# Nanobody designs against a Mesorhizobium ankyrin repeat protein

The target was an ankyrin repeat domain-containing protein from Mesorhizobium: MIDGGADPNMRGVNDWTPLHYSVVIRSAEAIRLLLAASADPMLETRIDNYTTAAEEADNAGFEAGASLLRDAIAGRDSS

The starting binder was this nanobody, numbered sequentially along its chain: EVQLVESGGGVVQPGGSLRLSCVASRINIKPHVMAWYRQTPGNQRDWLATIFSGGLTLYADSVKGRFTVSRDNAKNTVYLQMNSLRPEDTALYYCRDLNYNYWGQGTLVTVSS

Folding the sequences together gives this model.
Amino acid sequence: MIDGGADPNMRGVNDWTPLHYSVVIRSAEAIRLLLAASADPMLETRIDNYTTAAEEADNAGFEAGASLLRDAIAGRDSS
Amino acid sequence: EVQLVESGGGVVQPGGSLRLSCVASRINIKPHVMAWYRQTPGNQRDWLATIFSGGLTLYADSVKGRFTVSRDNAKNTVYLQMNSLRPEDTALYYCRDLNYNYWGQGTLVTVSS
């Protein structure tokens, strides 16, 4: 659940988005919650490997998270 | 050295409430993303709630509506308000700093009649 006024894409101190942190959390549920609040799955980091959260999930072996994030990206592109 | 110290655990009856605290030292948590997890014996740590530096909060379905995460940056502290506690909430509760991957030692919550 997202509180009103909170930006689901606000970057933190290391320029990661909330979706990137959901991979660290390692929770598919956190990913779904952020996506439902209009978090942008295409945003990349700007200070590491310039990766999306889907790519970070793949690198971490978090297959369920990677699949959810890739599906969200495909849904935005396949209109 | 960096420490996260949880407190506020204890024994409570079903339907009761507890407030957990996580006090950080030797780091400033204000710009950090902080989370709560819990663990029962023989299981992995389960994610419960996250609070972002900008105020965004997320909750696992299992605790949504019953638990509230909050922070007081002036006290360098994160809180977990737990209401309507059930025996299934019995666990060791951990605070985690997601920016540096630090964990506290945990505080035990026992919910029993």
């Amino acid at each position: 659940m997202i509180d009103g006024g909170a930006d689901p894409n606000m970057r933190g101190v290391n320029d990661w988005t909330p979706l990137h942190y959901s991979v660290v959390i390692r929770s598919a549920e956190a990913i779904r919650l952020l996506l439902a609040a209009s978090a942008d799955p295409m945003l990349e980091t700007r200070i590491d490997n310039y990766t999306t959260a889907a790519e970070e999930a793949d690198n971490a072996g978090f297959e369920a998270g990677a699949s959810l994030l890739r599906d969200a990206i495909a849904g935005r592109d396949s209109s | 050295e960096v420490q996260l110290v949880e407190s506020g655990g204890g024994v409570v009856q079903p339907g009761g409430s507890l407030r957990l605290s996580c006090v950080a030292s030797r780091i400033n948590i204000k710009p950090h993303v902080m989370a709560w997890y819990r663990q029962t014996p023989g299981n992995q740590r389960d994610w419960l709630a996250t609070i972002f530096s900008g105020g965004l909060t997320l909750y696992a379905d299992s605790v949504k509506g019953r638990f509230t995460v909050s922070r007081d940056n002036a006290k360098n502290t994160v809180y977990l308000q737990m209401n309507s506690l059930r025996p299934e909430d019995t666990a060791l509760y951990y605070c985690r700093d997601l920016n540096y991957n630090y964990w506290g030692q945990g505080t035990l919550v026992t919910v029993s009649s």

All structures and effects on binding described here were predicted by computer, and none was measured.

Design 1. The binder received P31→M in CDR1, with F52→L and L56→M in CDR2. P31 had lain against target V13, F52 against target P18 and Y21, and L56 against target I2, A6 and P18. The design came out far behind the starting incumbent in the prediction and had no reliable binding pose. Reshaping both residues around target P18 may have spoiled a close fit, although no single mutation could be blamed.

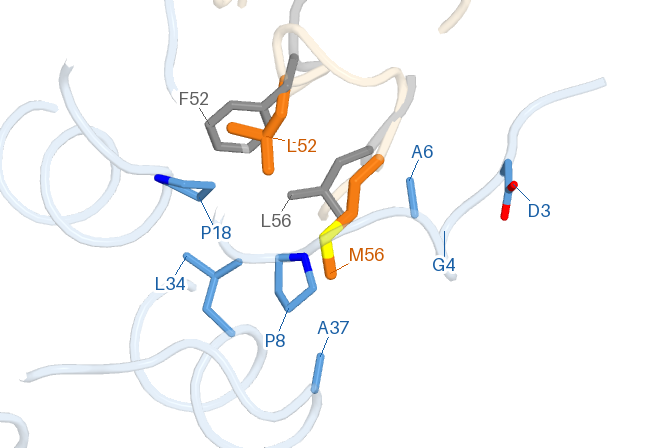
Binder L56→M and F52→L near target A6, P8, P18 and L34, with old side chains gray, new ones orange and target residues blue. Throughout, dashed lines are the polar contacts of just the one model drawn; a bond that most other predictions lack is treated as absent in the text.

Design 2. T57→F changed a CDR2 threonine that had only grazed target M1, I2 and D3. This design ranked higher and became the incumbent. The phenylalanine rested against target D3, suggesting that the larger side chain covered surface that threonine could hardly reach.

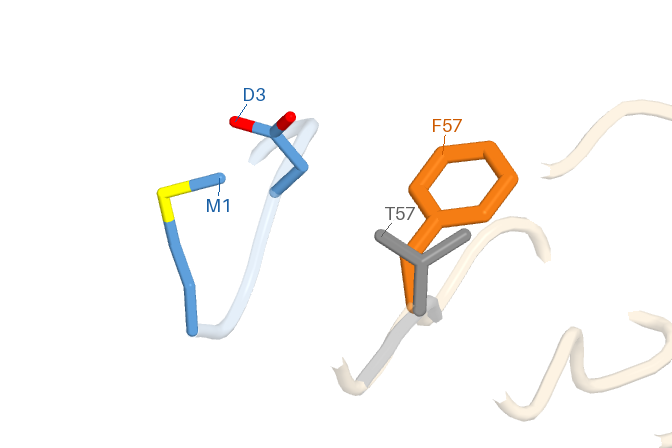
Binder T57→F beside target M1 and D3.

Design 3. F57→G removed the ring lying on target D3, and N99→D replaced a CDR3 asparagine that packed against target Y21 and hydrogen-bonded to it. The pair ranked much lower. G57 made no lasting contact, while D99 kept the bond and also reached target V13. Elsewhere, binder Y37 and T50 lost their hold on target I25, and binder W47 left target E29. Glycine's flexibility or the added charge may have disturbed the seating of the framework.

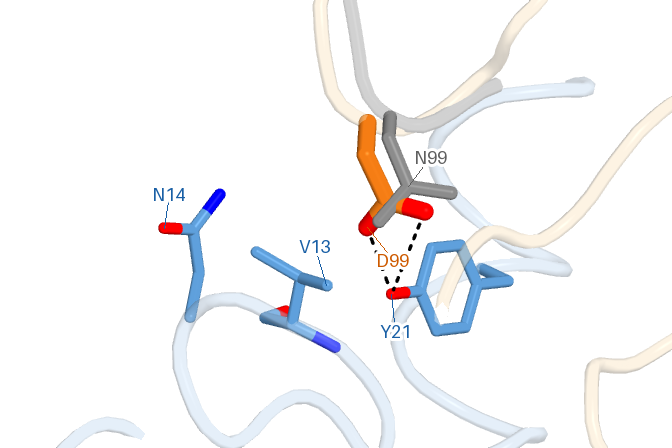
Binder N99→D with target V13, N14 and Y21.

Design 4. L56→Q, F57→H and L58→V altered a continuous stretch of CDR2. L56 had touched target I2, A6 and P18, F57 target D3, and L58 target I2 and L34. The prediction put this design far behind, without a dependable pose. More polar or shorter side chains probably suited this largely nonpolar patch poorly.

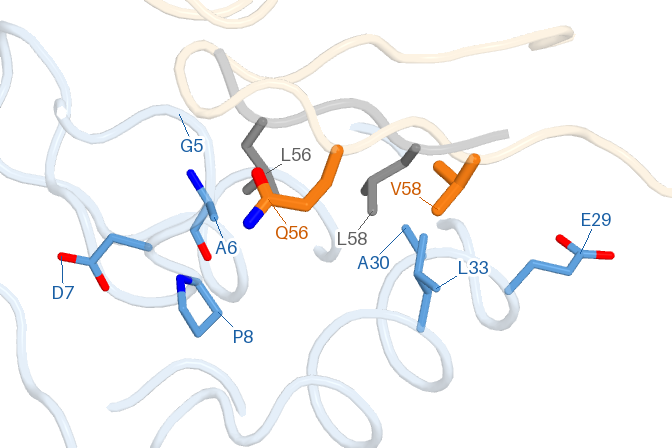
Binder L56→Q and L58→V near target A6, P8, A30 and L33.

Design 5. P31→N replaced the proline on target V13, and S53→L replaced a CDR2 serine that just brushed target M10. The design came out ahead, and both mutations passed into the new incumbent. N31 preserved the contact with V13, while L53 settled against M10. Pairing leucine with a nonpolar methionine was a plausible source of the gain, but the mutations were not tested separately.

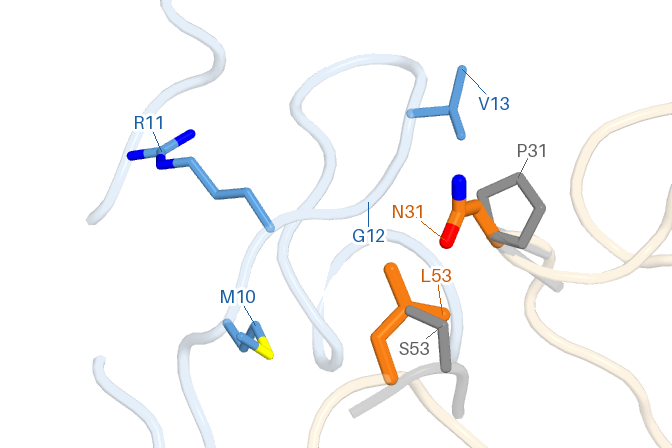
Binder S53→L and P31→N along target M10, R11, G12 and V13.

Design 6. F57→Y was combined with L98→D in CDR3. In the incumbent, F57 now only skimmed target M1 and I2, whereas L98 packed against target V24 and I25. The result ranked far lower. Y57 stayed peripheral, and D98 touched V24 but lost I25. Binder R96 also stopped packing on V24, although binder L53 gained target G12. The likeliest cost was a carboxylate placed against aliphatic side chains, which cannot replace the water it gives up.

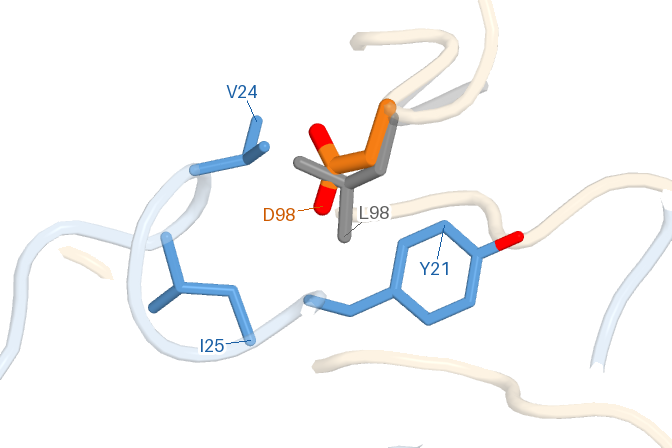
Binder L98→D facing target Y21, V24 and I25.

Design 7. N99→T, made alone, replaced the asparagine that lay against target Y21 and hydrogen-bonded to it. The design ranked about level, and the incumbent stayed. T99 only glanced off target V13, N14 and Y21, and binder R96 lost its packing on target V24. The hydrogen bond was apparently worth little, perhaps because water could serve equally well.

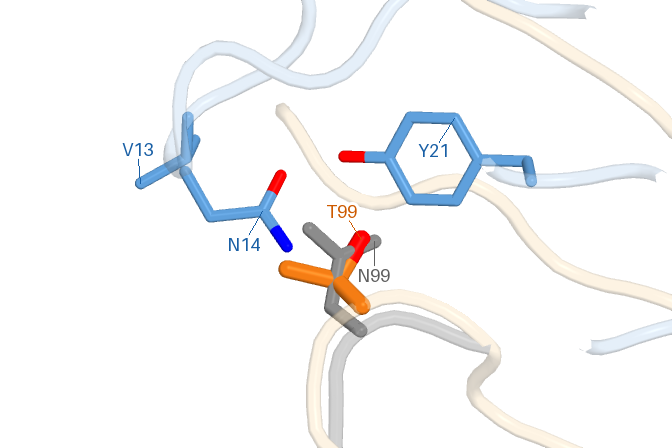
Binder N99→T near target V13, N14 and Y21.

Design 8. H32→Y in CDR1 accompanied L58→I and N99→T. H32 had made only faint contact with target V13, L58 had rested on target A30 and L34, and N99 had bonded to target Y21. The prediction left the design roughly even with the incumbent, which was retained. Y32 remained marginal, I58 added target L33, T99 lay against target N14, and binder F52 reached target L34. These gains may have been offset as binder W47 lost packing on target S27 and binder R96 on target V24.

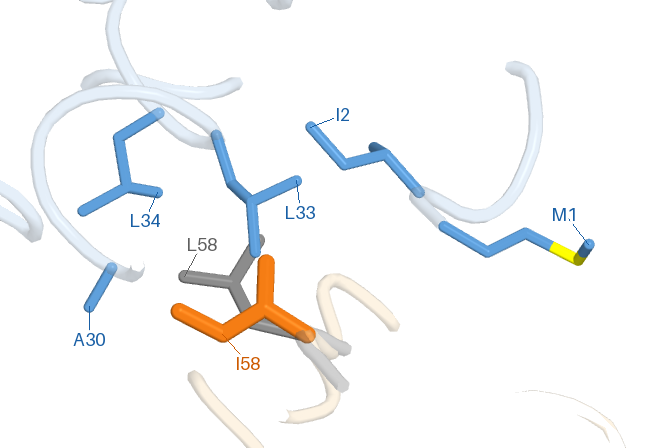
Binder L58→I among target I2, A30, L33 and L34.

Design 9. The mutations were V33→M in CDR1, with F52→V and Y59→H in CDR2. V33 and F52 had both pressed on target Y21, F52 also covered target P18, and Y59 had scarcely met target M1 and L33. This design fell far behind, and no trustworthy pose emerged. Lengthening one neighbor of Y21 while shrinking another may have undone the fit around its ring.

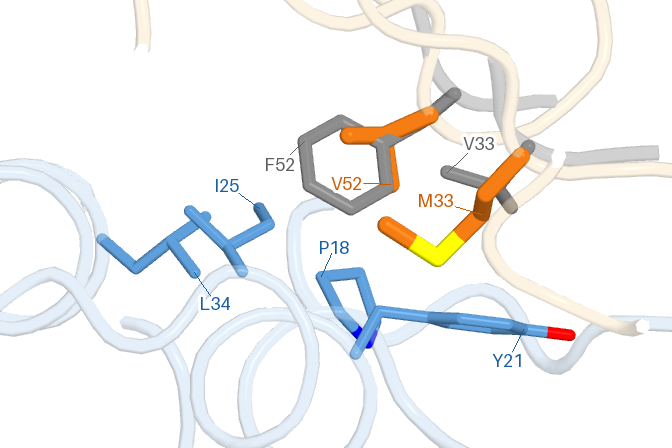
Binder F52→V and V33→M, overlaid on the incumbent's pose, near target P18, Y21, I25 and L34.

Design 10. F52→L and L58→H were joined by R96→F in CDR3. F52 had contacted target P18 and Y21, and L58 target A30 and L34. R96 had packed against target V24 and hydrogen-bonded to its backbone. The combination ranked much lower, with its placement on the target uncertain. Phenylalanine cannot donate a side-chain hydrogen bond, and histidine brought polarity to a nonpolar site, so either might have added to any cost of losing F52.

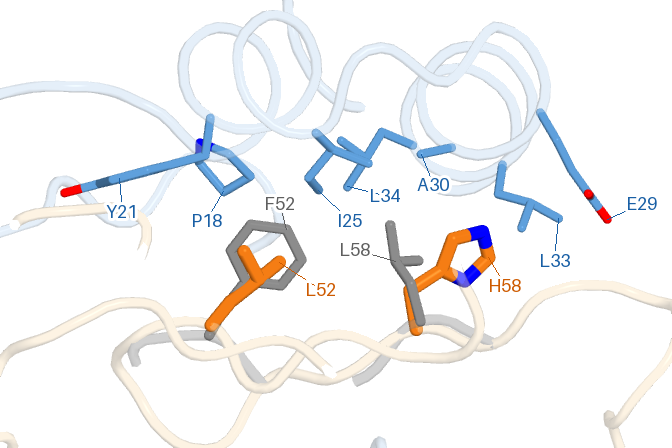
Binder L58→H and F52→L, overlaid on the incumbent's pose, near target P18, Y21, A30 and L34.

Design 11. N31→V and H32→L changed the CDR1 residues that touched target V13 firmly and lightly, respectively, while F52→V removed the ring on target P18 and Y21. The design came out far behind and could not be placed with confidence. Every design lacking F52 had now behaved this way, which suggested that smaller aliphatic residues could not fill its space.

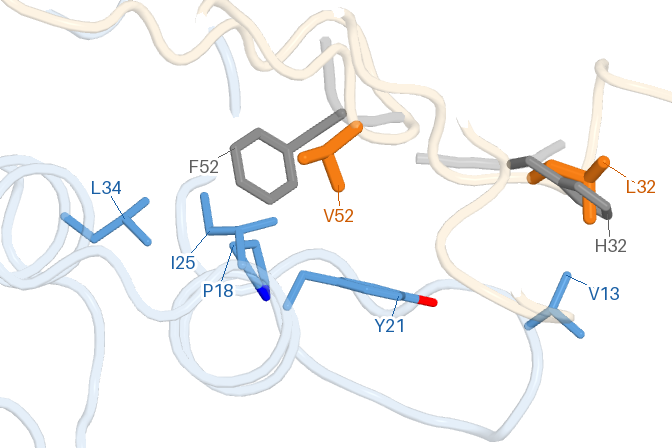
Binder F52→V and H32→L with target V13, P18, Y21 and L34.

Design 12. Y59→W enlarged a residue that had been in slight contact with target M1 and L33. It ranked lower than the incumbent. The tryptophan only brushed those residues and target E29, while binder W47 lost its packing on L33. The extra bulk seemed to disturb a neighbor without finding a pocket of its own.

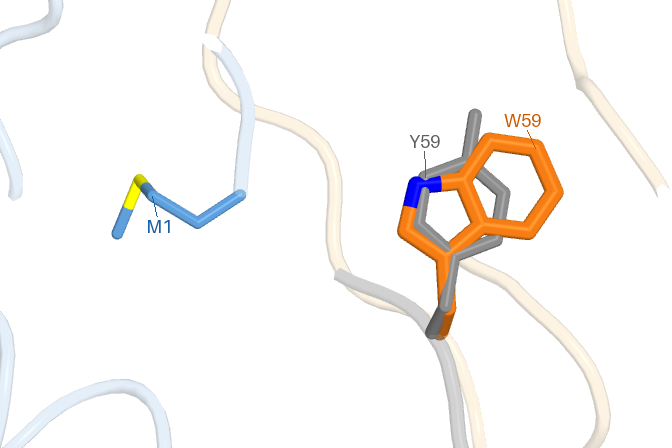
Binder Y59→W beside target M1.

Design 13. K30→R in CDR1 was made with L58→I and N99→T. K30 had no persistent target contact, L58 sat on target A30 and L34, and N99 was bonded to target Y21. The design came out ahead, and all three mutations entered the incumbent. R30 made no lasting contact and T99 only light ones, but I58 spread across target I2, A30, L33 and L34. Binder F52 gained L34, and binder D61 was no longer close to the like charge of target E29. Fuller packing and less repulsion may have helped. However, design 8 had carried I58 and T99 without a gain, and the contacts did not clearly explain the difference.

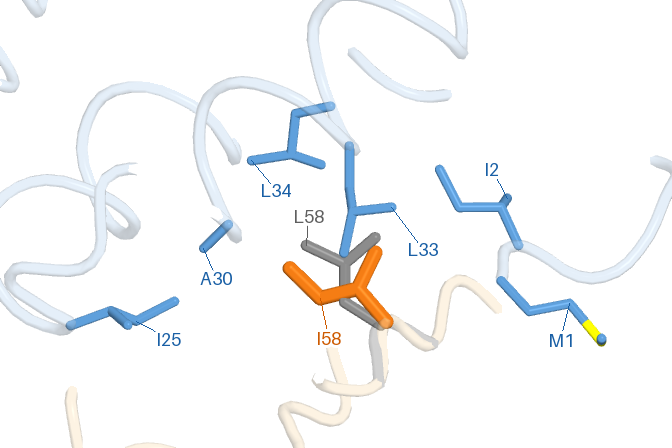
Binder L58→I with target I2, I25, A30, L33 and L34.

Design 14. F52→Y, L56→I and R96→Q were made together. F52 had by then lain on target P18 and L34, L56 on target I2, A6, P8 and P18, and R96 on target V24, with its bond to that backbone. The prediction ranked the design far lower and offered no credible pose. An added hydroxyl, a shifted branch or a shorter hydrogen-bond donor could each have upset a close fit, modest as these changes were.

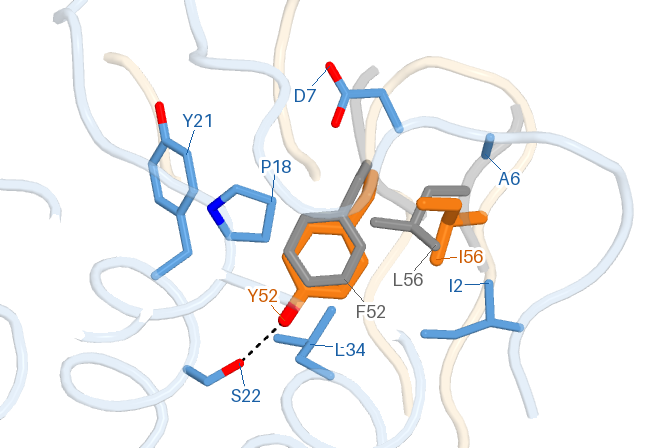
Binder L56→I and F52→Y near target I2, A6, P18, Y21 and L34.

Design 15. L53→H, F57→I and I58→L revisited CDR2. L53 had packed against target M10, F57 had grazed target M1 and I2, and I58 had covered target I2, A30, L33 and L34. The ranking hardly moved, and the incumbent stood. H53 hydrogen-bonded to the backbone of target M10 and G12 and extended its packing to target R11, G12 and Y21, while I57 stayed marginal. L58 gave up L33, and binder F52 lost L34. Gains on the target's loop may have balanced losses on its helix.

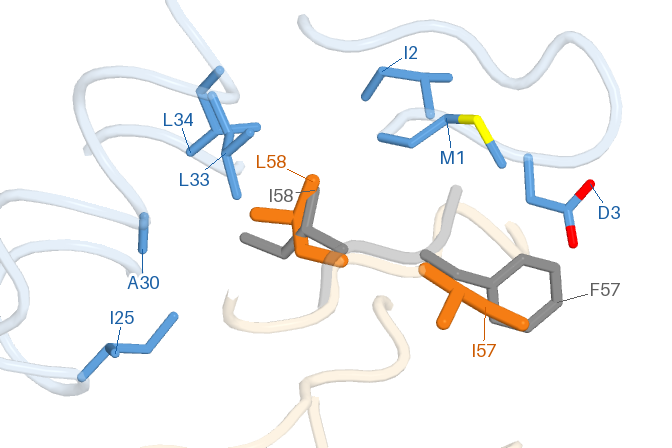
Binder I58→L and F57→I near target I2, D3, A30, L33 and L34.

Design 16. T99→P and Y100→T changed CDR3 residues that had touched target V13 only lightly, with T99 also skimming target N14 and Y21. The design came out behind. P99 packed against V13 and Y21, T100 had no stable contact, and binder N31 gained a backbone hydrogen bond to V13. Binder H32 also packed on V13, but binder L98 traded target V24 for Y21, and binder W47 lost target L33. The new contacts apparently did not repay the helix packing that was lost.

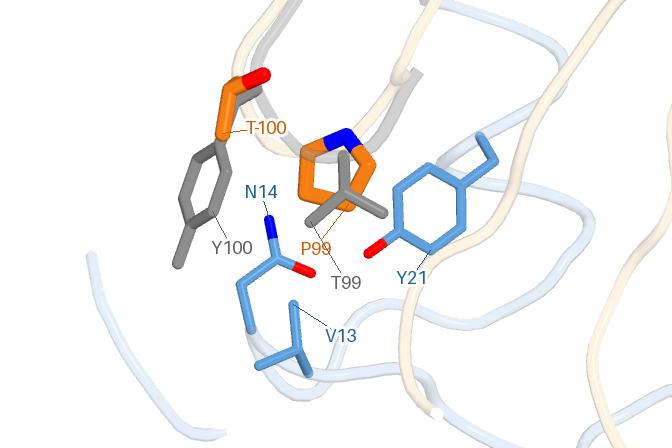
Binder T99→P and Y100→T beside target V13, N14 and Y21.

Design 17. F57→Y changed the ring at the fringe of target M1 and I2, and R96→K replaced the arginine that packed against target V24 and bonded to its backbone. The design ranked about the same and was not adopted. Y57 remained peripheral. K96 lost the bond and hardly reached V24, but binder N101 now packed there, perhaps compensating. This tolerance of Y57 pointed to L98→D as the likely burden in design 6.

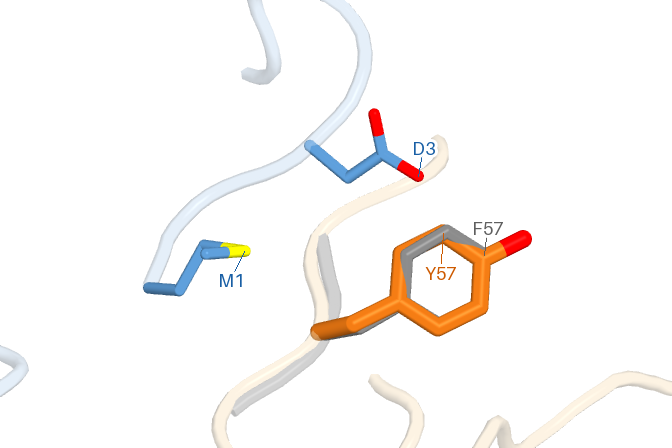
Binder F57→Y near target M1 and D3.

Design 13 was the best overall. It carried K30→R, P31→N, S53→L, T57→F, L58→I and N99→T, and it ranked far higher than the start, with a confidently predicted interface.

Its sequence was: EVQLVESGGGVVQPGGSLRLSCVASRINIRNHVMAWYRQTPGNQRDWLATIFLGGLFIYADSVKGRFTVSRDNAKNTVYLQMNSLRPEDTALYYCRDLTYNYWGQGTLVTVSS

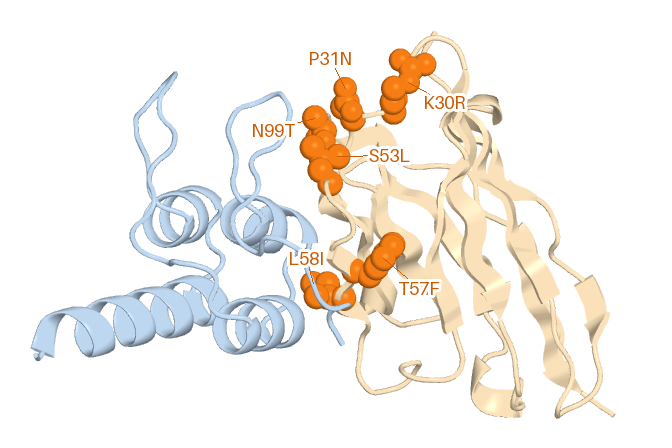
The final complex, with the target pale blue, the binder pale orange and side chains that differ from the start as orange spheres.

The predictions favored a largely nonpolar binder face. Binder F52 and L56 covered target P18 and its surroundings, and every design that replaced either ranked far lower, though always with other mutations present. Binder 58 suited isoleucine or leucine against target I2, A30 and L34, binder 98 suited leucine against target V24 and I25, and binder V33 supported target Y21. The framework contributed too: binder W47 and T50 packed against target I25, while binder Y37 and D61 hydrogen-bonded to I25 and target E29, respectively.

At the edges, the predictions favored phenylalanine over threonine at binder 57 and accepted tyrosine or isoleucine in combination with other changes. Leucine or histidine served at binder 53 against target M10, arginine or lysine at 96, and asparagine or threonine at 99. The changes to avoid, by these predictions, were charged or polar residues on the nonpolar patches, tryptophan at binder 59, and new loop contacts gained at the expense of packing on the target's helices.